# Mutating an antibody against the glucoamylase CBM20 domain

The target was the CBM20 domain of Aspergillus oryzae glucoamylase, a starch-binding module. The site spanned several strands and their neighboring loops, and the binder was an antibody Fv. All structures and binding outcomes here were predicted from modeled complexes, not measured.

Target sequence: CQVPTTVSVTFAVKATTVYGESIKIVGSISQLGSWNPSSATALNADSYTTDNPLWTGTINLPAGQSFEYKFIRVQNGAVTWESDPNRKYTVPSTCGVKSAVQSDVWR

Starting binder: VH: QVQLVQSGAEVKKPGASVKVSCKASGYDFEVNRHNWVRQAPGQGLEWMGWIFAILGLTNYAQKVQGRVTMTADTSTSTAYMDLRSLRSDDTAVYYCARQSMNVIDYDMGVWGQGTTVTVSS VL: DIVMTQTPLSLSVTPGQPASISCKSSQSPFFEDYYTSLYWYLQKPGQPPQLLIYKISNRFSGVPDRFSGSGSGTDFTLKISRVEAEDVGIYYCMQQNVRLRTFGQGTKVEIK

Computed backbone of the complex, before any changes:
């Protein structure tokens, strides 16, 4: 049984938005834009409903990688950061585990 | 070798149910959405819904809401579409199609070969 | 309910000549959806549909550059700069929003 070199991590954040707004994830690693909002990874709203305002995105990340992140809300180029502190995550490094879910709520 | 392979053709009577399978290979099944689209003879394409297995979410087209159940078995990388209370106008080819959920997000880029379901008395 | 209307429904083209297919969406009173994207698919005879253009203007992997998509608002266009014999089939536009996927009725493209 091998530990995968990469893991597909699905980020799922509940964030109520209005038309024209989008949610992105930004963080300390290059795959998350190295804290630069212009390089943040967009999430999609395909799972979004009024009762479950879910934004999702899947990113392949090295197993065992630790990083910090935040969500941002973008409208017409304007960026709103979620509140402090930064969120922390460590990608699983477990035999046979090739995917993971990180669930969050906008704060 | 990204592909979707569907179960074989079905002939059903009105009022019965049909369950079509769609087996995925060559990609990480549970982190992708899988759509179901049908096409009646001589007609255009009609979207029926999708399943997103890793989050346990489904979304159905209103026309089939209440008659369809979409499920997935992540251990076999197989999506299922169960359509109940069949009518003659459910006669169609049923396709499954994968929506990529990676950084380059696009819909229905990989399609199964189709499953013909015939509903006749 | 969103309706996607394609014109023309049938198109007969001399090989090497351009072709243009229009796709118009109806206006929905429920503009609460955050993302509306437009896709183009080709269904060749006896085959499942294949993706040509995603998100209005992006060619899918392996799609020749003679195919291009454009449009905004409710009006979208697929152009084929030089139609070839392998391009015959039925072309569908599809709109994607948060809640729905809706196909147009299709445009049959044939070679004269």
């Amino acid at each position: 049984c091998q530990v995968p070199t990469t893991v597909s991590v699905t980020f799922a954040v509940k964030a109520t938005t209005v038309y024209g707004e989008s949610i992105k994830i930004v963080g300390s690693i290059s795959q998350l834009g190295s804290w630069n909002p212009s390089s943040a990874t967009a999430l999609n709203a395909d799972s979004y409903t009024t009762d479950n305002p879910l934004w999702t995105g899947t990113i392949n990340l090295p197993a065992g990688q630790s990083f910090e992140y935040k969500f941002i809300r973008v409208q017409n180029g304007a960026v709103t950061w979620e509140s402090d502190p930064n969120r922390k995550y460590t990608v699983p490094s477990t035999c046979g585990v090739k995917s993971a879910v990180q669930s969050d709520v906008w704060r | 070798q990204v592909q979707l392979v569907q179960s074989g053709a079905e002939v059903k009577k009105p009022g019965a149910s049909v369950k079509v399978s769609c087996k995925a290979s060559g990609y990480d099944f549970e982190v992708n959405r899988h759509n179901w689209v049908r096409q009646a003879p001589g007609q255009g394409l009609e979207w029926m819904g999708w399943i997103f297995a890793i989050l346990g979410l489904t979304n159905y087209a209103q026309k089939v809401q209440g008659r369809v159940t979409m499920t997935a078995d992540t251990s076999t990388s197989t999506a299922y579409m169960d359509l109940r209370s069949l009518r003659s106008d459910d006669t169609a080819v049923y396709y499954c199609a994968r929506q990529s959920m990676n950084v380059i997000d696009y819909d229905m880029g990989v399609w199964g070969q189709g499953t013909t379901v015939t509903v006749s008395s | 309910d969103i309706v996607m209307t394609q014109t023309p429904l049938s198109l007969s083209v001399t090989p090497g000549q351009p072709a243009s297919i229009s796709c118009k969406s109806s206006q929905s009173p429920f503009f609460e959806d955050y993302y509306t994207s437009l896709y183009w698919y080709l269904q060749k005879p006896g085959q499942p549909p294949q993706l040509l253009i995603y998100k209005i203007s992006n060619r899918f992997s392996g799609v020749p550059d003679r195919f291009s998509g454009s449009g905004s608002g409710t009006d979208f266009t697929l152009k084929i700069s030089r139609v070839e014999a392998e391009d015959v089939g039925i072309y569908y536009c599809m709109q994607q929003n948060v809640r729905l996927r809706t196909f147009g009725q299709g445009t049959k493209v044939e070679i004269k």

Numbering runs sequentially along each chain, without an antibody scheme. On the strands, heavy-chain V31 rested against target S8 and T58, while heavy-chain I54 and L55 covered target V101. In the loops, the acidic target D46 formed salt bridges with heavy-chain R33 and light-chain R101, and hydrogen bonds with heavy-chain Q99 and light-chain Q96.

Each round mutated the parent sequence, meaning the best design so far, and was judged against it.

## CDR-L1 and the target loops

In round 1, light-chain Y34->L, when placed in the parent sequence, seemed inconsequential for predicted binding. The tyrosine had hydrogen-bonded to the backbone of target T17 and lain against T17, V18 and Y48. Leucine, which has no hydroxyl, touched target Y19, G20 and E21 instead. One patch apparently substituted for another, and the mutation was not kept.

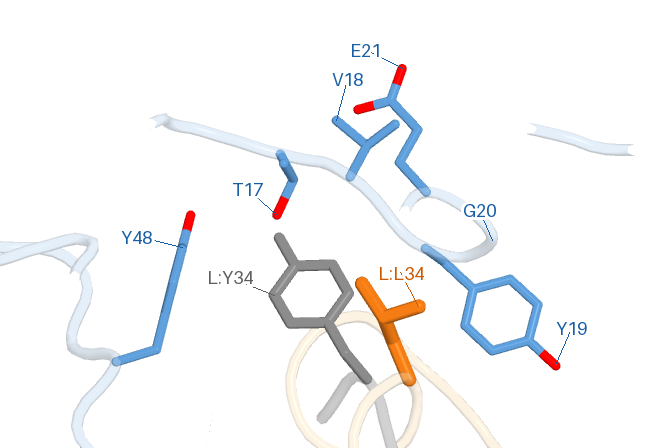
Light-chain Y34->L near target T17, Y19 and Y48, with the old side chain gray, the new one orange and target residues blue. Each close-up shows one of several predicted models, with close polar atoms joined by dashes; the description keeps to bonds found in a majority of the models.

Round 2 put light-chain Y35->R into the binder, and the predicted result was no change in binding. Arginine retained the tyrosine's contact with target A45, reached Y48 and W55, and hydrogen-bonded to T17. However, neighboring light-chain Y34 lost its packing against target T17 and Y48, which may have canceled the gain. Tyrosine stayed.

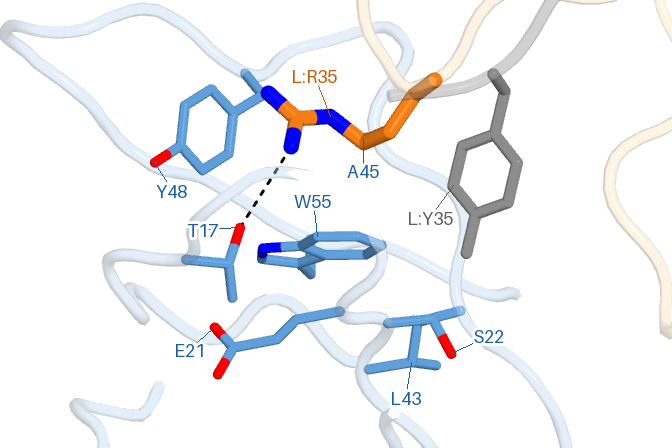
Light-chain Y35->R with target T17, A45, Y48 and W55.

## The heavy chain and the target strands

In round 3, heavy-chain V31->H made predicted binding far weaker. This CDR-H1 valine had fitted against target S8 and T58. The histidine variant could not be placed reliably on the target, so its contacts were unknown. A larger, polar ring may not fit where the compact valine did, and the mutation was rejected.

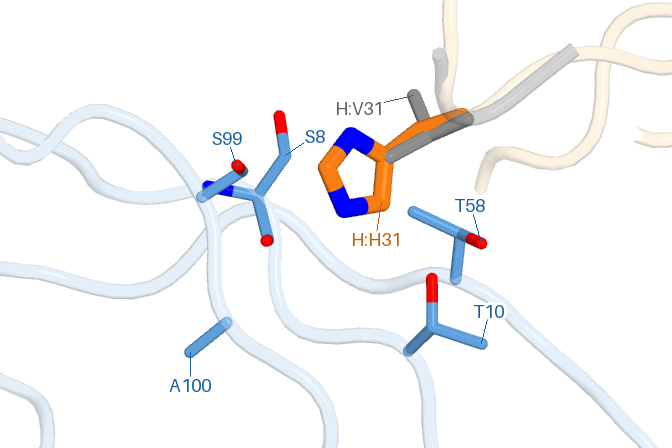
Heavy-chain V31->H with target S8, T10 and T58.

The takeaway for heavy-chain M101->E, in round 4, was that predicted binding improved greatly. The CDR-H3 methionine had only grazed target N44, T56 and T58. Glutamate hydrogen-bonded to N44 and T56 and settled against T58, with a hydrogen bond between their backbones. Nearby, heavy-chain Y106 gained a hydrogen bond to target D46.

A polar side chain plausibly suited this patch of amide and hydroxyl groups better than a hydrophobic one. The variant became the parent sequence.

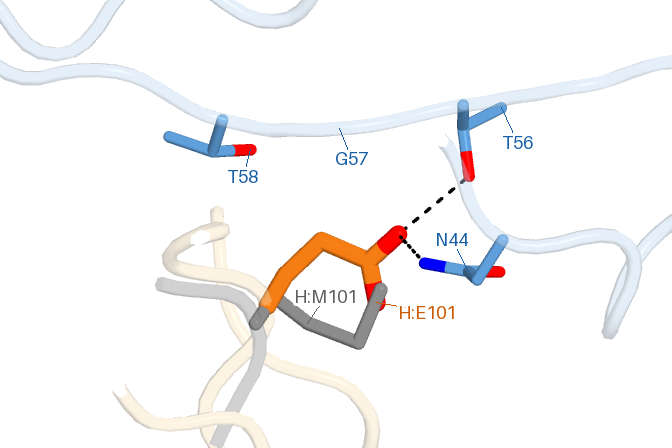
Heavy-chain M101->E with target N44, T56, G57 and T58.

## Around target N44

According to the model, light-chain Y35->R left binding unaffected in round 5. In the new parent sequence this tyrosine had no lasting partner, whereas arginine leaned on target N44. Light-chain F31 meanwhile lost touch with target W55. Arginine thus offered no advantage in either background and was left out.

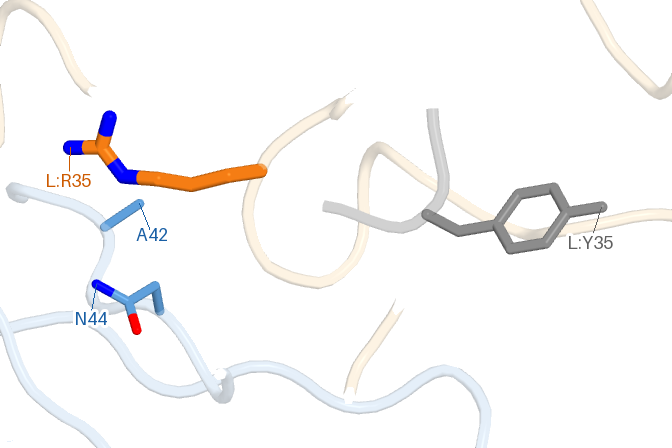
Light-chain Y35->R near target A42 and N44, with the old binder overlaid on the new pose.

In round 6, the heavy-chain E101->S form was predicted to perform on a par with the parent sequence. Serine still touched target T58 but lacked glutamate's hydrogen bonds to N44, T56 and the T58 backbone. Those bonds therefore looked dispensable, and the earlier gain may have owed more to replacing methionine with something polar. Glutamate was retained.

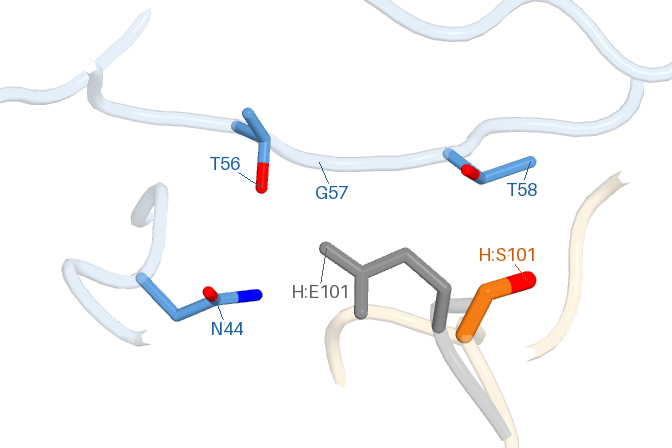
Heavy-chain E101->S with target N44, T56 and T58.

## The loops bearing target Y19 and D46

Light-chain F30->W, introduced in round 7, seemed to matter little for computed binding. The CDR-L1 phenylalanine had skimmed target Y19 and G20. The larger tryptophan pressed against Y19 and Y48 and made a backbone hydrogen bond with G20. Heavy-chain E101 lost its hydrogen bond to target T56, suggesting a trade across the interface. The parent sequence stood.

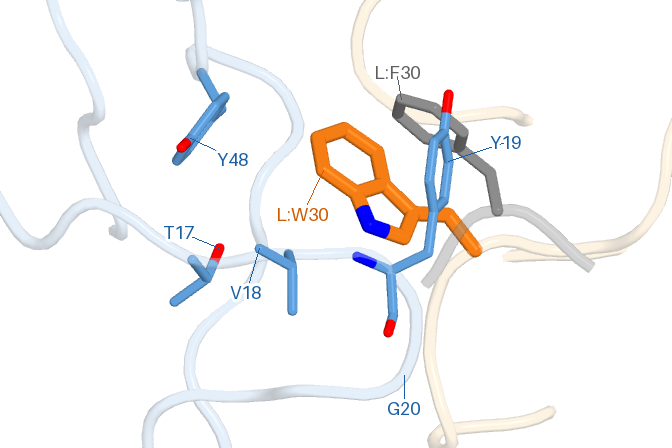
Light-chain F30->W with target Y19, G20 and Y48.

When the binder took on light-chain F30->L + F31->W in round 8, the result was no change in predicted binding. Leucine turned a marginal contact with target Y19 into packing and a backbone hydrogen bond. At position 31, the ring's partner switched from target W55 to Y19. Gathering more around Y19 brought no evident benefit, and neither mutation was kept.

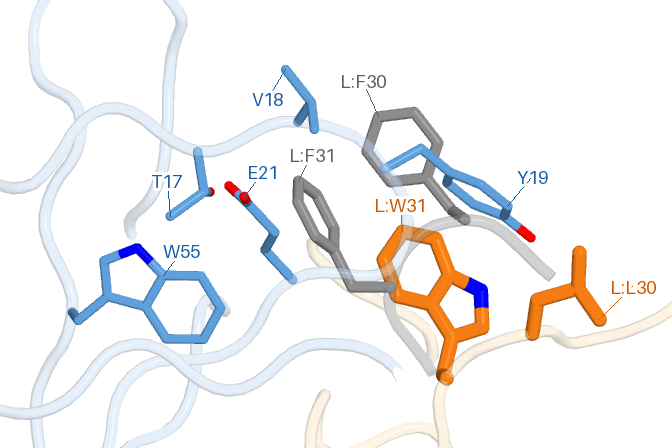
Light-chain F30->L + F31->W with target Y19, E21 and W55.

In round 9, light-chain Q96->R made modeled binding no different. This CDR-L3 position exchanged a hydrogen bond to target D46 for a salt bridge. Opposite charges attract, but heavy-chain E101 also lost its hydrogen bonds to target T56 and T58, so accommodating the bulky arginine may have offset the attraction. Glutamine stayed.

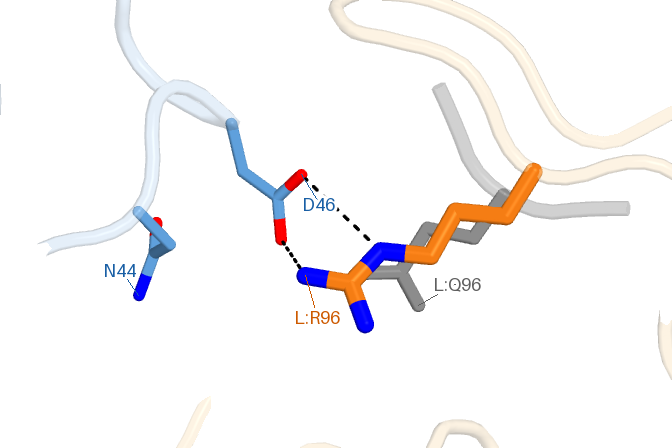
Light-chain Q96->R with target N44 and D46.

For heavy-chain Q99->L in round 10, the takeaway was that predicted binding deteriorated sharply. In the parent sequence this CDR-H3 glutamine only brushed target D46, and leucine found no stable contact. Heavy-chain E101 lost its hydrogen bonds, but round 6 had tolerated that, so the contacts did not fully explain the drop. A hydrophobic group may be costly beside the charged cluster at target D46. Leucine was rejected.

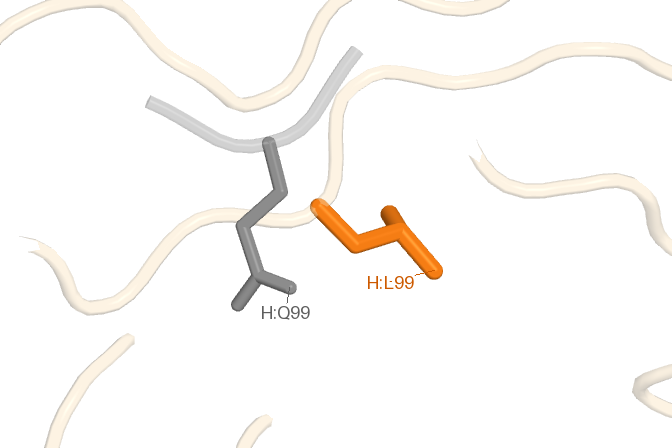
Heavy-chain Q99->L, with the old binder overlaid on the new pose and no target residue close enough to draw.

The model indicated that light-chain S28->G, in round 11, left binding unchanged. Serine had lain just within reach of target Y19, and glycine made no consistent contact. This peripheral CDR-L1 side chain probably contributed little, and the mutation was not carried forward.

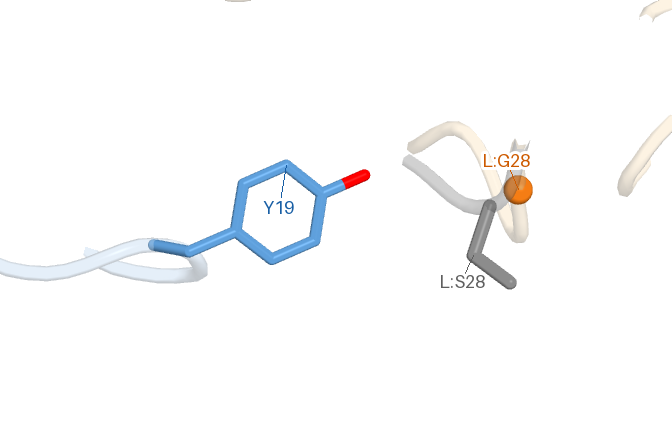
Light-chain S28->G beside target Y19.

In round 12, the light-chain Y34->D form performed about as well as the parent sequence in the predictions. Tyrosine had by now come to rest on target A45, whereas aspartate touched and hydrogen-bonded to S22. With leucine also tolerated earlier, the position seemed to need no particular chemistry. Tyrosine remained.

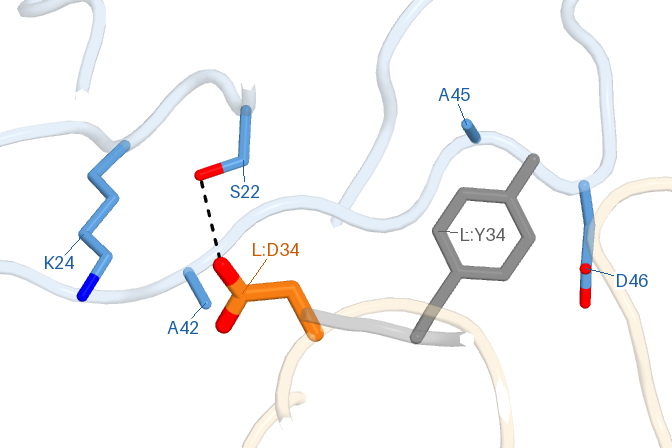
Light-chain Y34->D with target S22, K24 and A45.

## The flanks of the site

In round 13, heavy-chain D28->L + light-chain P29->G seemed slightly favorable to predicted binding. Leucine lay against target K98 as aspartate had, and glycine preserved proline's backbone hydrogen bond to target Y19. Elsewhere, heavy-chain R33 regained a salt bridge with target D46, and heavy-chain I54 reached target T10.

One mutation removed a charge and the other freed the backbone, but neither was tested alone, so neither could be credited. Both entered the parent sequence.

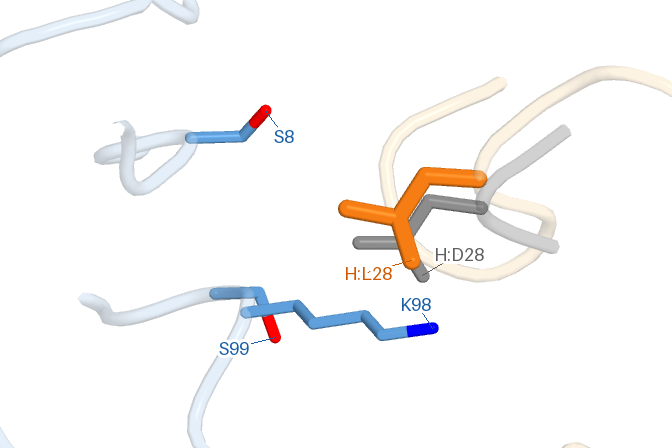
Heavy-chain D28->L with target S8, K98 and S99.

Giving the binder heavy-chain F52->L in round 14 produced no change in expected binding. The CDR-H2 phenylalanine had made only glancing contact with target T10, S47 and T56, and leucine merely brushed S47. The ring apparently bore little load, but leucine added nothing and was not adopted.

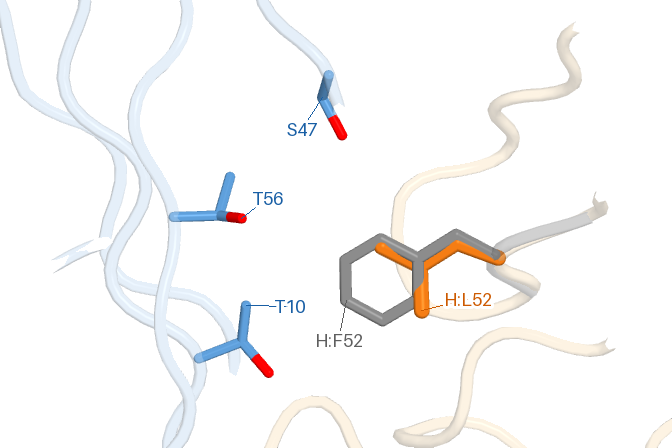
Heavy-chain F52->L with target T10, S47 and T56.

Light-chain Y35->K made predicted binding no different in round 15. Tyrosine had scarcely reached target E21, while lysine donated a hydrogen bond to the L43 backbone. Heavy-chain E101 lost its hydrogen bonds to target N44 and T58 but also escaped the like charge of D46. These effects may have balanced, and tyrosine stayed.

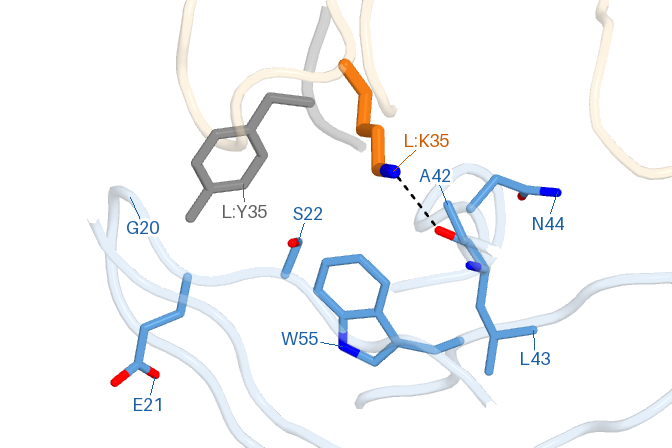
Light-chain Y35->K with target E21, L43 and N44.

The takeaway from round 16, light-chain V98->W, was that computed binding held steady. The CDR-L3 valine had sat loosely by target A45, D46 and Y48, and tryptophan lay against Y48. Aromatic rings often pair well, yet this pairing gave no net gain and was not kept.

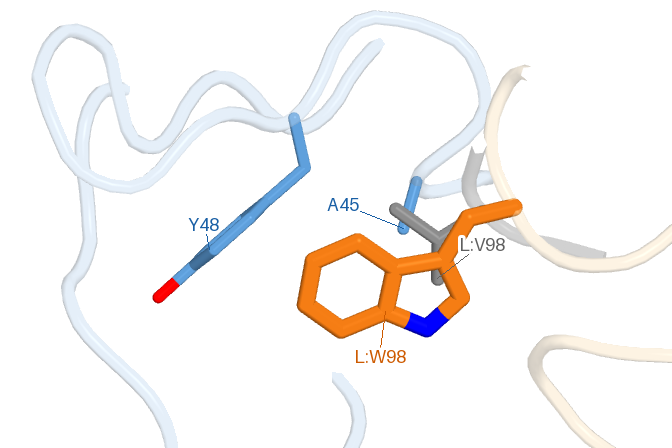
Light-chain V98->W with target A45 and Y48.

According to the model, heavy-chain V31->K + light-chain G29->V greatly decreased binding in round 17. Lysine gave up valine's contact with target T58 but hydrogen-bonded to T10, S99 and the backbones of S8 and A100. Light-chain position 29 lost its backbone bond to target Y19, and heavy-chain E30 lost its hydrogen bond to target S99.

Confining a long, charged side chain can cost more than its hydrogen bonds repay. That reading agreed with round 3 in favoring a compact residue, although the light-chain mutation could also have been responsible. The pair was rejected.

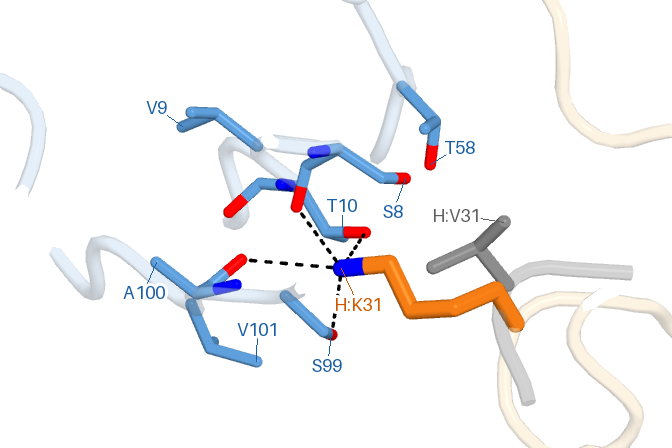
Heavy-chain V31->K with target S8, T10, T58, S99 and A100.

## CDR-L3 at target D46 and Y48

In round 18, the light-chain Q96->K form was predicted to perform better than the parent sequence. Lysine replaced glutamine's hydrogen bond to target D46 with a salt bridge and close packing. Heavy-chain D107 also came near that aspartate, so the added positive charge may have eased a crowd of acidic groups.

Arginine had formed a salt bridge here without benefit, so charge alone seemed insufficient. The slimmer lysine perhaps fitted better, though the two were tested in different parent sequences. Lysine was carried forward.

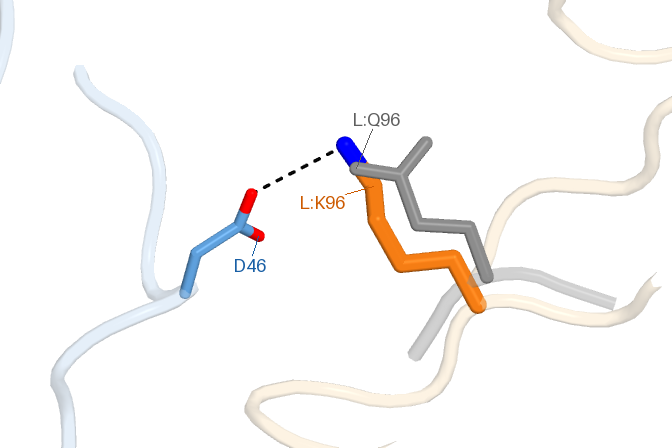
Light-chain Q96->K beside target D46.

In round 19, light-chain V98->P appeared inconsequential for predicted binding. Valine now rested against target Y48, while proline only skirted A45 and D46. Light-chain K96 lost its packing against target D46, though not its salt bridge. As with tryptophan, position 98 seemed tolerant of shape, and valine stayed.

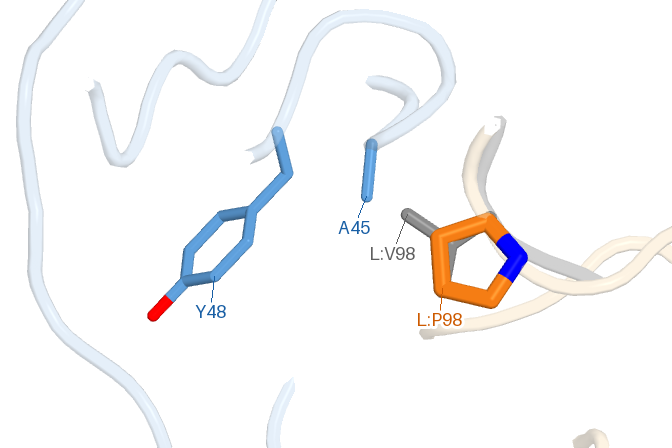
Light-chain V98->P with target A45 and Y48.

## The whole interface

The best design came from round 18 and carried heavy-chain D28->L + M101->E and light-chain P29->G + Q96->K. Its predicted binding was far better than that of the starting binder, and its interface was modeled with confidence.

Final binder: VH: QVQLVQSGAEVKKPGASVKVSCKASGYLFEVNRHNWVRQAPGQGLEWMGWIFAILGLTNYAQKVQGRVTMTADTSTSTAYMDLRSLRSDDTAVYYCARQSENVIDYDMGVWGQGTTVTVSS VL: DIVMTQTPLSLSVTPGQPASISCKSSQSGFFEDYYTSLYWYLQKPGQPPQLLIYKISNRFSGVPDRFSGSGSGTDFTLKISRVEAEDVGIYYCMQKNVRLRTFGQGTKVEIK

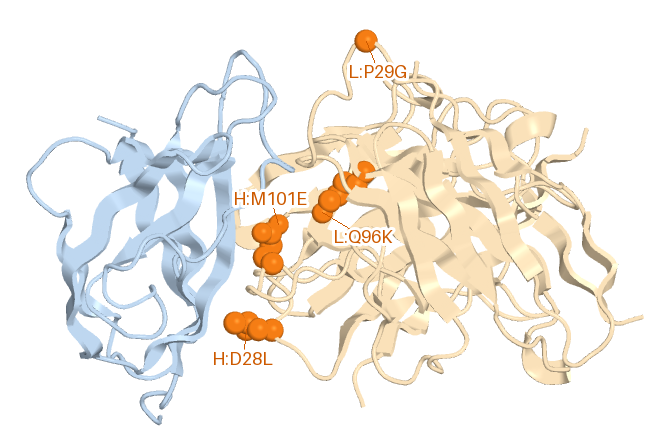
The final complex, with the target pale blue, the binder pale orange and side chains that differ from the start as orange spheres.

Around target D46, the predictions favored positive and polar partners: salt bridges from light-chain K96 and R101, a hydrogen bond from heavy-chain Q99, and heavy-chain R33 alongside, bonding to target N44 and S47. Near target N44, T56 and T58, they favored a polar residue at heavy-chain 101, with serine doing about as well as glutamate.

On the strands, the favored design kept a compact valine at heavy-chain 31. Hydrophobic heavy-chain I54 and L55 covered target T10 and V101, although neither was varied. Light-chain positions 30, 34, 35 and 98 accepted different side chains without reward.

The predictions argued against leucine at heavy-chain 99, methionine at heavy-chain 101, and histidine or probably other large, polar residues at heavy-chain 31. Above all, they favored a close fit on the strands and polar, charge-matched surroundings for target D46.